# Varying a nanobody against a FeoA-like protein

The target is a ferrous iron transporter FeoA-like domain-containing protein from Bacillota: MRALPLNFLNVGEKGIIDTIVGGKKAAKRLIELGLNKGTQVEIVRNEGGRMIVALRGSKIAIGRGVAQKIMVNTVA

The starting binder is a nanobody: QVQLQESGGGLVQAGGSLRLSCAASGGNFRELVLAWFRQAPGKAREFAAGIRVSDGYTDYEDSVKGRFTISRDNAKNTMYLQMNSLKPEDTAVYYCAAFYTPRGTSGDGPSPLGYWGKGTQVTVSS

Predicted complex (target, then binder):
């Protein structure tokens, strides 16, 4: 496994979702937001304990505790 | 490229303390995100603590927050994990990991995957 938590990416950096920690229910909830394995995300804002990420032409806000459970591969 | 060597693991009684070290060589230390992951017997490897070397940002998994402190020494290219108030559930192999994050405009010389140490055993007894 070669992925880091999403919350360590800076604004403008991109990652490809690898795994979601926290079991089946946590993973299902994040998948419903569009955060599936293989999805590329870009960090748009990172402030106030919240991150705004861009994916598939949309932007979503997630908390730092949630971001910490989303493991991403860095885009080369 | 980046080579990582952990040290400081061992056996300790519950309530005790240990300090793990991870020496990094090769690569550009200041551009790294460094992290400790741990793997308990029969469980998946999971994030415990991390530090972005460039600005010192740290984050912790909830079960260790307040008990573990991650830090770095830029002069020695070394990351530390101070583990206090240890519990039997902290028993695991602790892995040091290093990652480059991509820059949005650079695209230069990507590391295709993160770098990992061999791991160091931490055992907390009652």
């Amino acid at each position: 496994m070669r992925a880091l938590p999403l919350n360590f990416l800076n604004v403008g950096e991109k990652g490809i979702i690898d795994t979601i920690v926290g079991g089946k229910k946590a993973a299902k909830r994040l998948i419903e937001l569009g955060l599936n394995k293989g999805t590329q995300v870009e960090i748009v804002r990172n402030e106030g304990g919240r991150m705004i990420v861009a994916l598939r032409g949309s932007k979503i806000a997630i908390g730092r505790g949630v971001a910490q459970k989303i493991m991403v591969n860095t885009v080369a | 490229q980046v080579q990582l060597q952990e040290s400081g693991g061992g056996l300790v009684q519950a309530g005790g303390s240990l300090r793990l070290s991870c020496a990094a060589s090769g690569g550009n230390f200041r551009e790294l995100v460094l992290a400790w992951f741990r793997q308990a017997p029969g469980k998946a490897r999971e994030f415990a603590a991390g530090i972005r070397v460039s600005d010192g940002y740290t984050d912790y998994e909830d079960s260790v927050k307040g008990r573990f402190t991650i830090s770095r020494d830029n002069a020695k290219n070394t990351m530390y994990l101070q583990m206090n108030s240890l519990k039997p559930e902290d028993t695991a192999v602790y892995y040091c990991a290093a990652f480059y994050t991509p820059r949005g405009t650079s695209g230069d010389g990507p590391s295709p995957l993160g770098y990992w140490g061999k791991g160091t055993q931490v055992t907390v007894s009652s």

Numbering runs sequentially along each chain rather than following an antibody scheme. The site spans the target's N-terminal stretch from Met1 to Asn10, including helical Asn7 and Phe8, along with Glu13 on a strand, Gln68 on a helix and the tail around Thr74. The nanobody meets it with all three CDR loops and part of its framework. All structures and outcomes here are computed, and none has been tested experimentally.

## 1. P112N

The binder's Pro112, in CDR3, has no steady contact with the target. With asparagine there, predicted affinity holds about level. The new residue finds no lasting partner either, which probably explains the indifference, and the starting design stays.

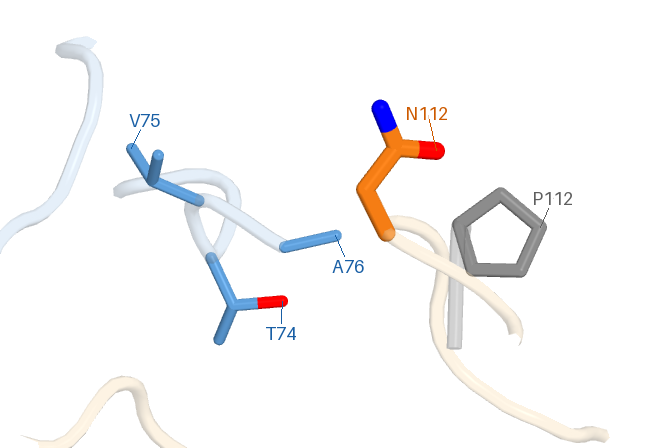
P112N near target Thr74, Val75 and Ala76, with the old side chain gray, the new one orange and target residues blue. Here and below, any dashes link polar atoms that lie close in one sampled model; the text follows the consensus of the predictions, so the two can differ.

## 2. P102R

Pro102 in CDR3 rests against the target's Glu13, Thr74 and Val75. Predicted affinity rises sharply with arginine, making this the best design so far.

The pose shifts, and Arg102 packs against target Glu13 alone. The binder's framework gains contacts with target Met1 and Arg2 but loses a backbone hydrogen bond to Gln68. A positive charge beside glutamate is plausibly helpful, although no salt bridge appears, and the repositioning may matter as much.

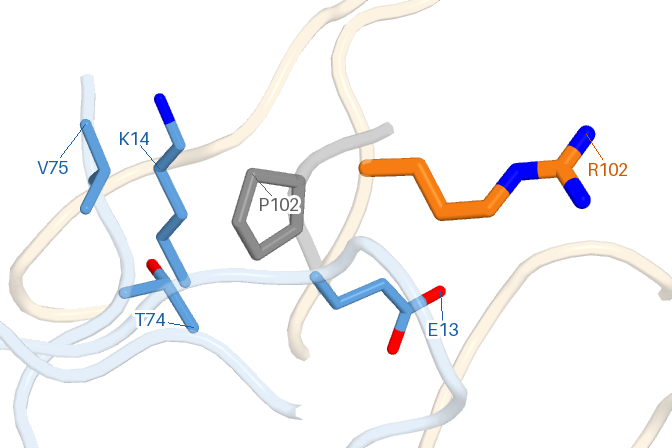
P102R with target Glu13, Lys14, Thr74 and Val75.

## 3. T101V and P112N

In CDR3, Thr101 packs against target Leu9 and hydrogen-bonds to Glu13, while Pro112 now grazes target Arg2, Asn73 and Thr74. Replacing both makes predicted affinity fall steeply.

Val101 contacts target Leu9, Glu13 and Thr74, and Asn112 remains peripheral. Valine has threonine's shape without its hydroxyl, so the missing bond to Glu13 is a likely cost, though the pairing prevents a firm attribution.

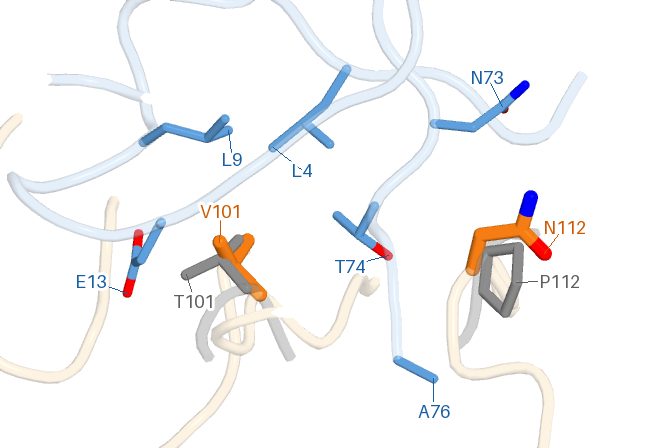
T101V and P112N with target Leu4, Leu9, Glu13, Asn73, Thr74 and Ala76.

## 4. D59N and F99M

Asp59 in CDR2 hydrogen-bonds to target Asn7 and Gln68 and lies against Phe8. Phe99 in CDR3 covers target Leu4. For this mutant, predicted affinity falls a long way.

Asn59 touches target Pro5 and Phe8 but forms neither hydrogen bond, and Met99 still reaches Leu4. Flexible methionine may cover that leucine less well than a ring, but either replacement could be responsible.

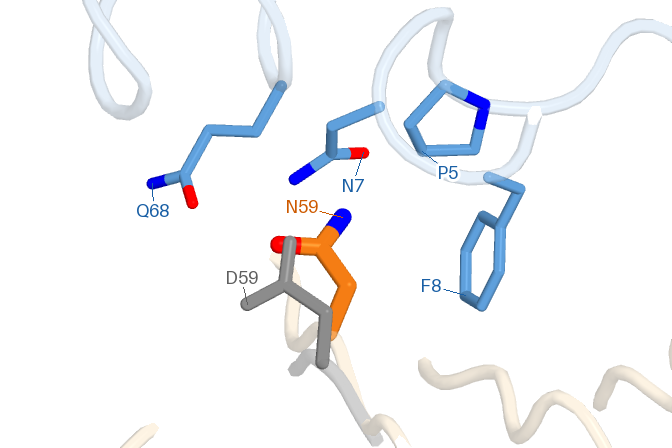
D59N with target Pro5, Asn7, Phe8 and Gln68.

## 5. Y100F and R102Y

Both positions lie in CDR3, where Tyr100 brushes target Thr74 and Arg102 leans on Glu13. The result is a large fall in predicted affinity.

The pose moves. Phe100 still only skims target Thr74, while Tyr102 sits against Ala76 instead of Glu13. Removing the positive residue beside the glutamate is the likelier cause, although the lost hydroxyl at 100 may contribute.

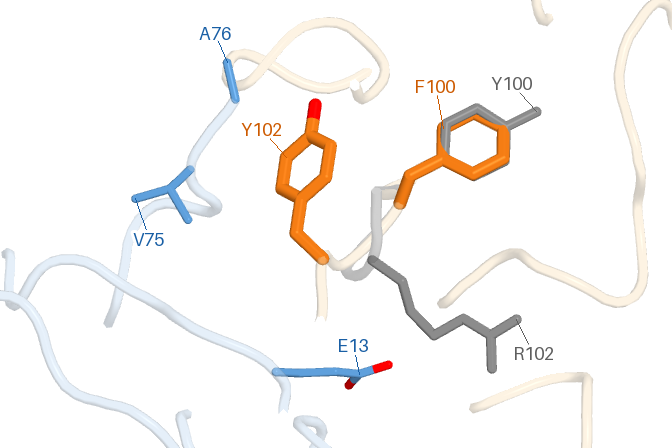
R102Y and Y100F with target Glu13, Val75 and Ala76.

## 6. Y57I and R102I

Tyr57 in CDR2 hydrogen-bonds to target Asn7 and packs against Asn7 and Phe8, while the binder's Arg102 contacts target Glu13. With isoleucine at both positions, predicted affinity falls heavily.

No reliable pose emerges, so there are no new contacts to interpret. Isoleucine offers neither a hydroxyl nor a charge, and the mutant may have weakened two parts of the interface at once.

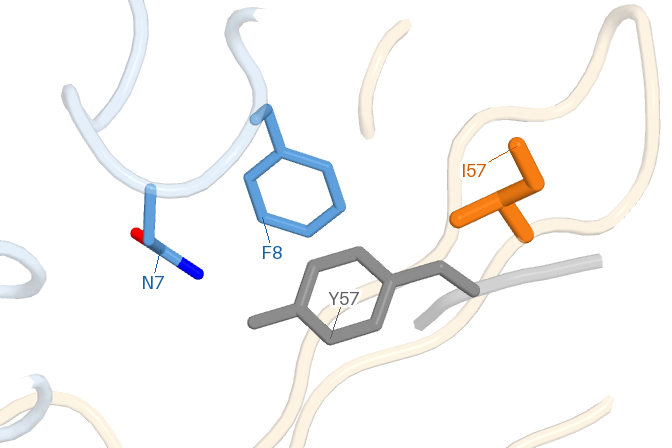
Y57I with target Asn7 and Phe8.

## 7. D59E and P112R

The binder's Asp59 bonds to target Asn7 and Gln68, and its Pro112 lightly touches target Arg2, Asn73 and Thr74. Here predicted affinity falls.

Glu59 preserves both hydrogen bonds, but Arg112 has no stable partner, and neighboring Leu113 loses its packing against target Arg2. The longer acid may fit poorly, or the added arginine may unsettle CDR3; this mutant cannot separate the two.

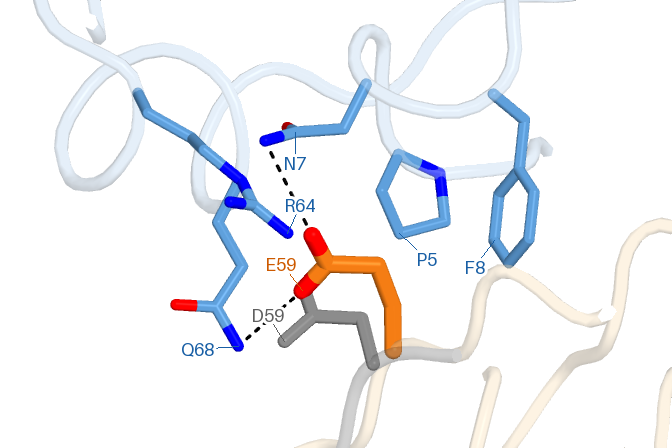
D59E with target Pro5, Asn7, Phe8, Arg64 and Gln68.

## 8. S111T

Ser111 in CDR3 hydrogen-bonds through its backbone to target Thr74. Threonine adds just a methyl group, and predicted affinity falls.

Thr111 makes no steady contact, and the binder's Leu113 leaves target Arg2. Since the lost bond came from the backbone, the branched side chain probably acts by altering the loop's shape.

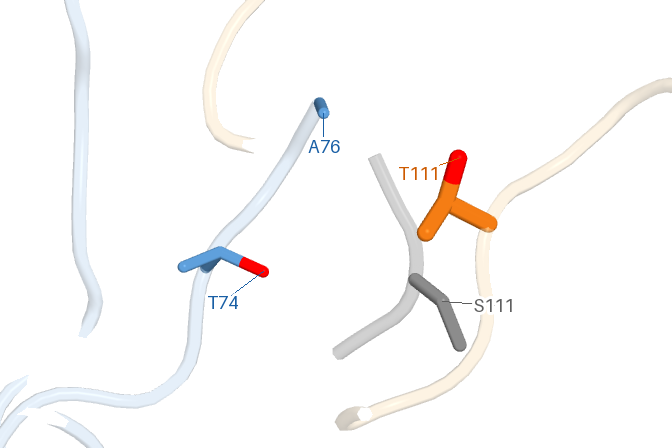
S111T with target Thr74 and Ala76.

## 9. P112N

This replacement returns, now alone in the Arg102 design, where Pro112 skims target Arg2, Asn73 and Thr74. Predicted affinity falls this time.

Asn112 only brushes target Thr74, and the backbone bond between binder Arg45 and target Met1 disappears. Proline's rigidity may help in this pose, though the contacts give little explanation. A replacement that is neutral in one background need not be so in another.

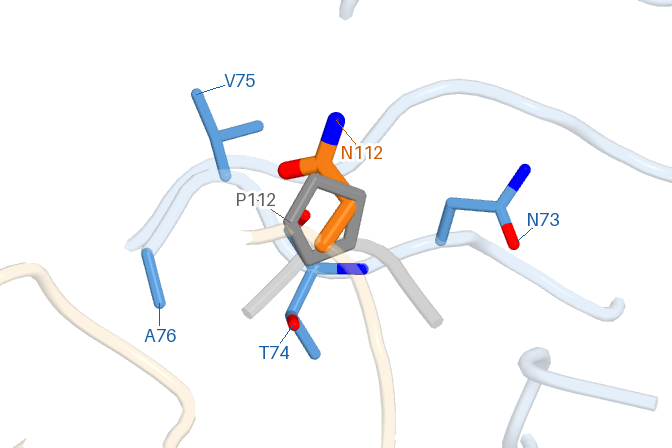
P112N with target Asn73, Thr74, Val75 and Ala76.

## 10. S111Q and P112L

The binder's Ser111 supplies a backbone bond to target Thr74, and Pro112 sits loosely nearby. When both are replaced, predicted affinity falls.

Yet the new residues make extensive contact. Gln111 hydrogen-bonds to the backbones of target Lys14 and Val75, while Leu112 packs against target Leu4 and Val72 through Thr74. Binder Leu113 loses target Arg2. The rearranged loop may be strained, since the added contacts bring no net benefit.

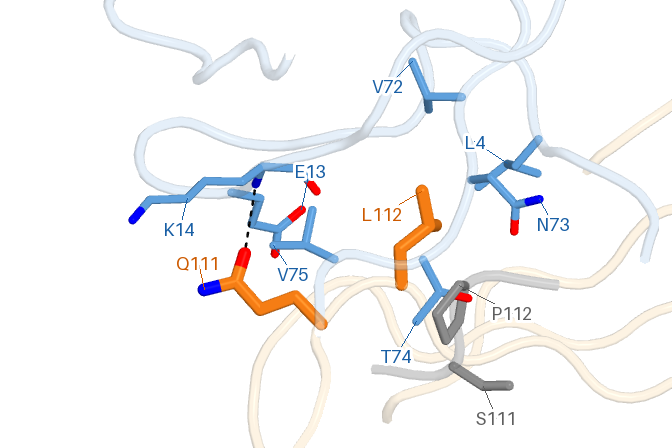
P112L and S111Q with target Leu4, Glu13, Lys14, Val72, Asn73, Thr74 and Val75, the old binder laid onto the new pose.

## 11. T101Q

The binder's Thr101 lies against target Leu9 and bonds to Glu13. Glutamine, also polar but longer, sends predicted affinity into a steep fall.

Gln101 merely grazes target Phe8, Asn10, Glu13 and Thr74, keeping neither original interaction. Polarity alone seems insufficient: the hydrogen-bonding group probably has to sit on a short side chain.

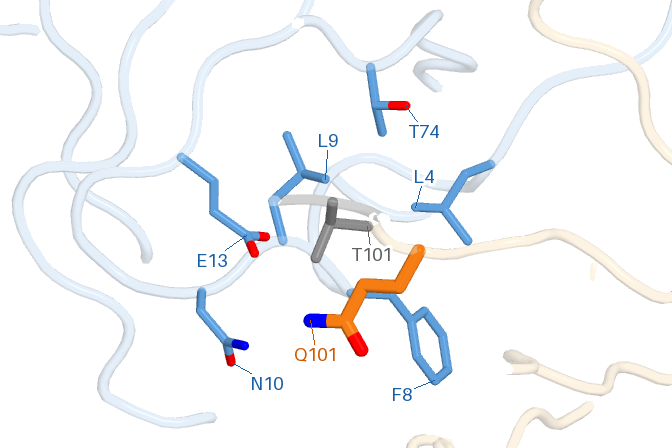
T101Q with target Leu4, Phe8, Leu9, Asn10, Glu13 and Thr74.

## 12. D59A

Alanine removes the carboxylate with which binder Asp59 bonds to target Asn7 and Gln68, next to Phe8. Predicted affinity rises, and this mutant becomes the best design so far.

Ala59 retains only the packing against target Phe8, while binder Tyr60 regains its backbone bond to Gln68. Burying a polar group beside an aromatic ring may cost more than its hydrogen bonds repay, which also fits the asparagine and glutamate mutants. The bond from binder Arg45 to target Met1 is lost here too, so it appears dispensable.

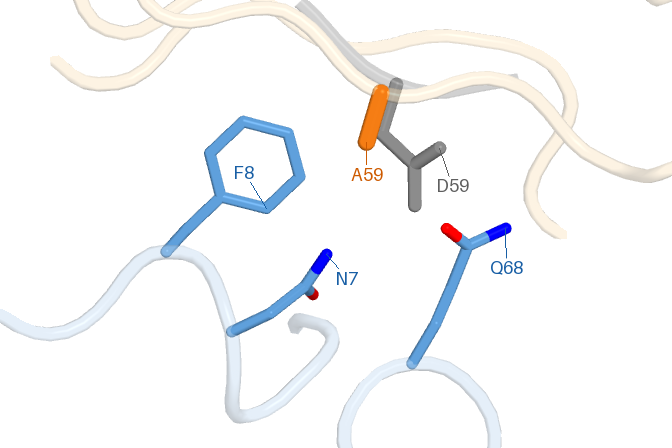
D59A with target Asn7, Phe8 and Gln68.

## 13. P112Y and L113H

In the Ala59 design, CDR3's Pro112 forms a backbone-to-backbone bond with target Thr74, and Leu113 packs against target Arg2. Together these replacements produce a rise in predicted affinity, and both enter the best design so far.

Tyr112 keeps the backbone bond and adds packing against target Asn73, whereas His113 only lightly touches Arg2 and Asn73. Binder Phe37 also gains target Met71. The tyrosine ring may cover the strand well, but neither replacement is tested alone.

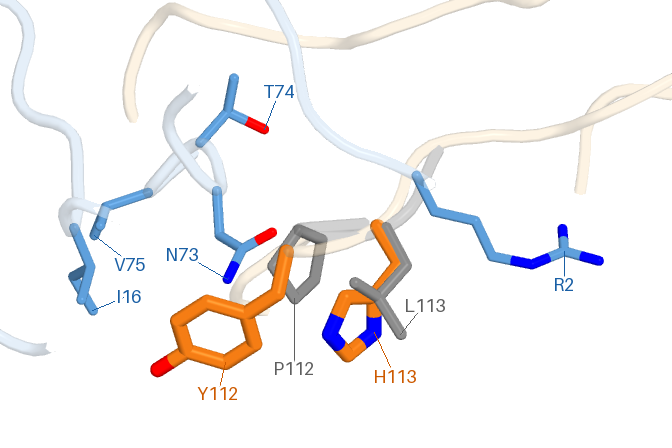
P112Y and L113H with target Arg2, Ile16, Asn73, Thr74 and Val75.

## 14. T101R

Binder Thr101 still contacts target Leu9 and bonds to Glu13. With arginine in its place, predicted affinity falls sharply.

Arg101 does form a salt bridge with target Glu13 and still touches Leu9. However, binder Arg52 stops packing against target Asn10, and binder Ser111 loses its bond to Thr74. The bulky side chain probably displaces its surroundings, outweighing the charge pairing.

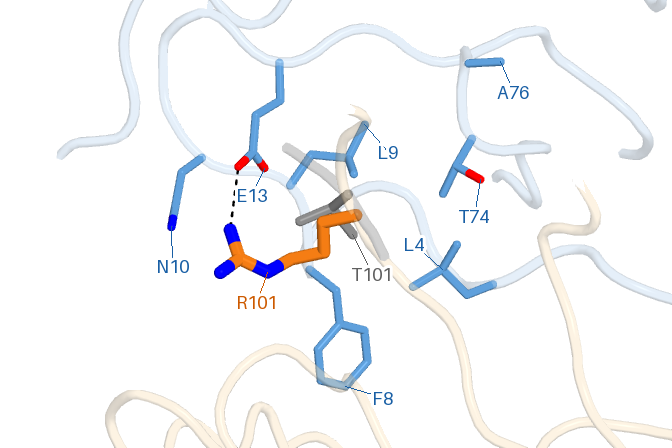
T101R with target Leu4, Phe8, Leu9, Asn10, Glu13, Thr74 and Ala76.

## 15. R52K and Y57T

In CDR2, Arg52 hydrogen-bonds to target Asn10 and the backbone of Phe8. Tyr57 now bonds to target Asn7 and Arg64 and lies against Phe8. A large fall in predicted affinity follows.

Both new residues touch target Phe8, but only the bond from position 52 to Asn10 survives, and binder Tyr60 loses target Gln68. Lysine lacks arginine's forked head and threonine lacks tyrosine's reach, so either or both may undo this network.

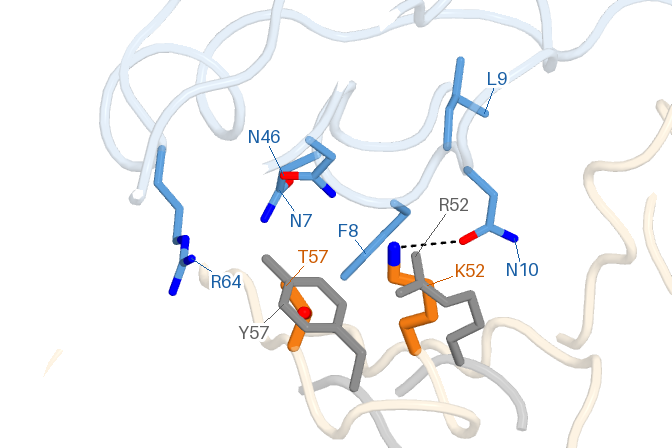
R52K and Y57T with target Asn7, Phe8, Leu9, Asn10, Asn46 and Arg64.

## 16. F99H and G104S

In CDR3, Phe99 packs against target Ala3 and Leu4, while Gly104 just reaches target Ala76. Predicted affinity falls for the pair.

His99 keeps target Leu4 and bonds to the backbone of Arg2, while Ser104 has no steady contact. Binder Arg102 gains a salt bridge with target Glu13, but binder Tyr112 loses its bond to Thr74. A polar ring may suit the nonpolar patch less well, or losing glycine may restrict the loop.

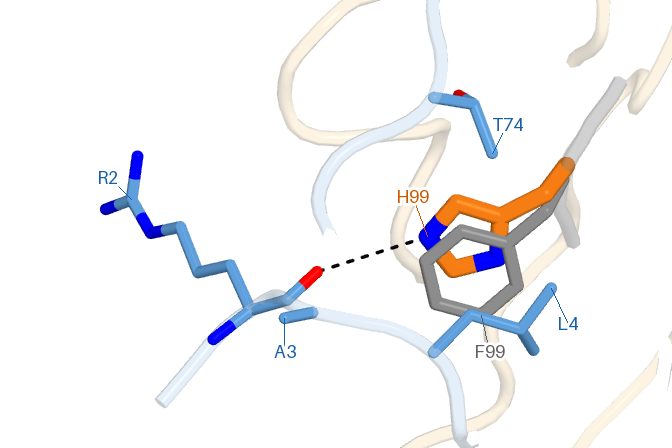
F99H with target Arg2, Ala3, Leu4 and Thr74.

## 17. V33M

Val33 in CDR1 nestles against target Leu4 and Phe8. Methionine is also hydrophobic, and predicted affinity falls drastically.

The complex has no trustworthy pose, so the cause is uncertain. Most likely the space beside these two target residues is too tight for a longer side chain.

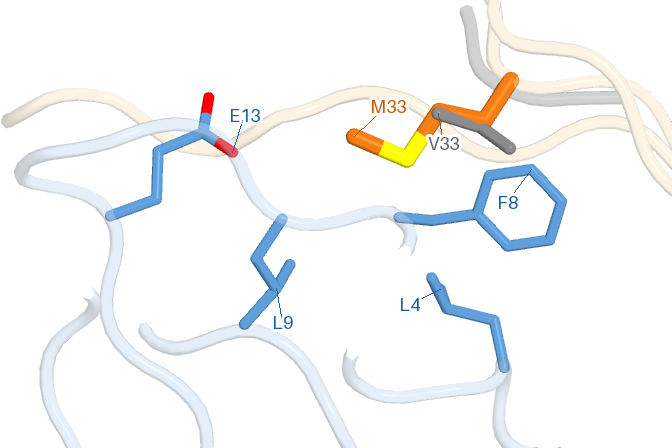
V33M with target Leu4, Phe8, Leu9 and Glu13.

## 18. S111G

Glycine strips the side chain from binder Ser111, whose backbone bonds to target Thr74. Once more, predicted affinity falls.

Both Gly111 and its neighbor Tyr112 lose their bonds to target Thr74. Glycine may leave the loop too flexible. Taken with the threonine and glutamine mutants, this suggests that serine supports a particular backbone shape.

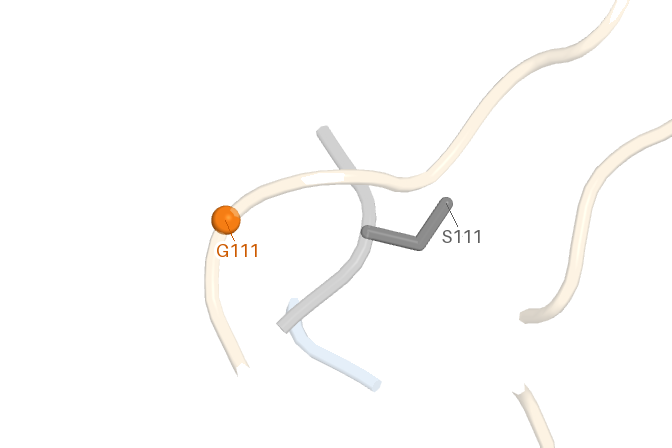
S111G with the old binder laid onto the new pose and no target residue close enough to be drawn.

## The best design and what the target wants

The best design overall is mutant 13, carrying D59A, P102R, P112Y and L113H. Its modelled interface is confident, and its predicted affinity is far above that of the start.

Its sequence is: QVQLQESGGGLVQAGGSLRLSCAASGGNFRELVLAWFRQAPGKAREFAAGIRVSDGYTAYEDSVKGRFTISRDNAKNTMYLQMNSLKPEDTAVYYCAAFYTRRGTSGDGPSYHGYWGKGTQVTVSS

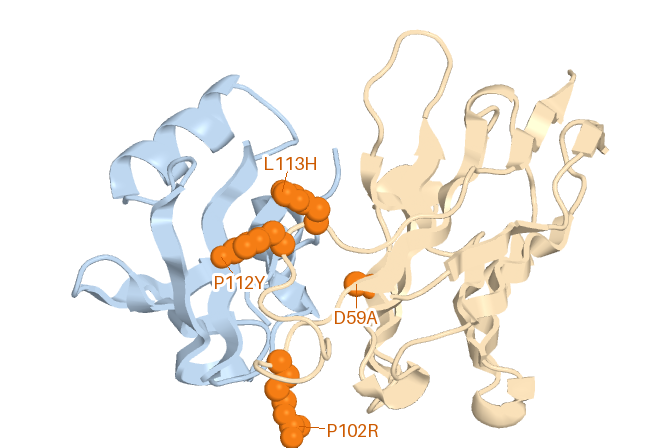
The whole final complex, with the target pale blue, the binder pale orange and side chains that differ from the start as orange spheres.

The predictions favor close, nonpolar packing around target Leu4 and Phe8, supplied by the binder's compact Val33, small Ala59 and aromatic Phe47 and Phe99. At the edge of that patch, binder Arg52 and Tyr57 provide long-reaching hydrogen bonds to target Asn10, Asn7 and Arg64, although both are replaced only in paired mutants.

Near target Glu13, the predictions favor the short, hydroxyl-bearing threonine at binder position 101 and arginine at 102. Along target Asn73 and Thr74, they favor a CDR3 backbone positioned to hydrogen-bond, with Ser111 followed by the Tyr112 and His113 pair.

They argue against extra length at binder positions 33 and 101, polar groups at 59, and branching or glycine at 111. A new salt bridge or a broader contact is not worth pursuing here if it disturbs the fit of its neighbors.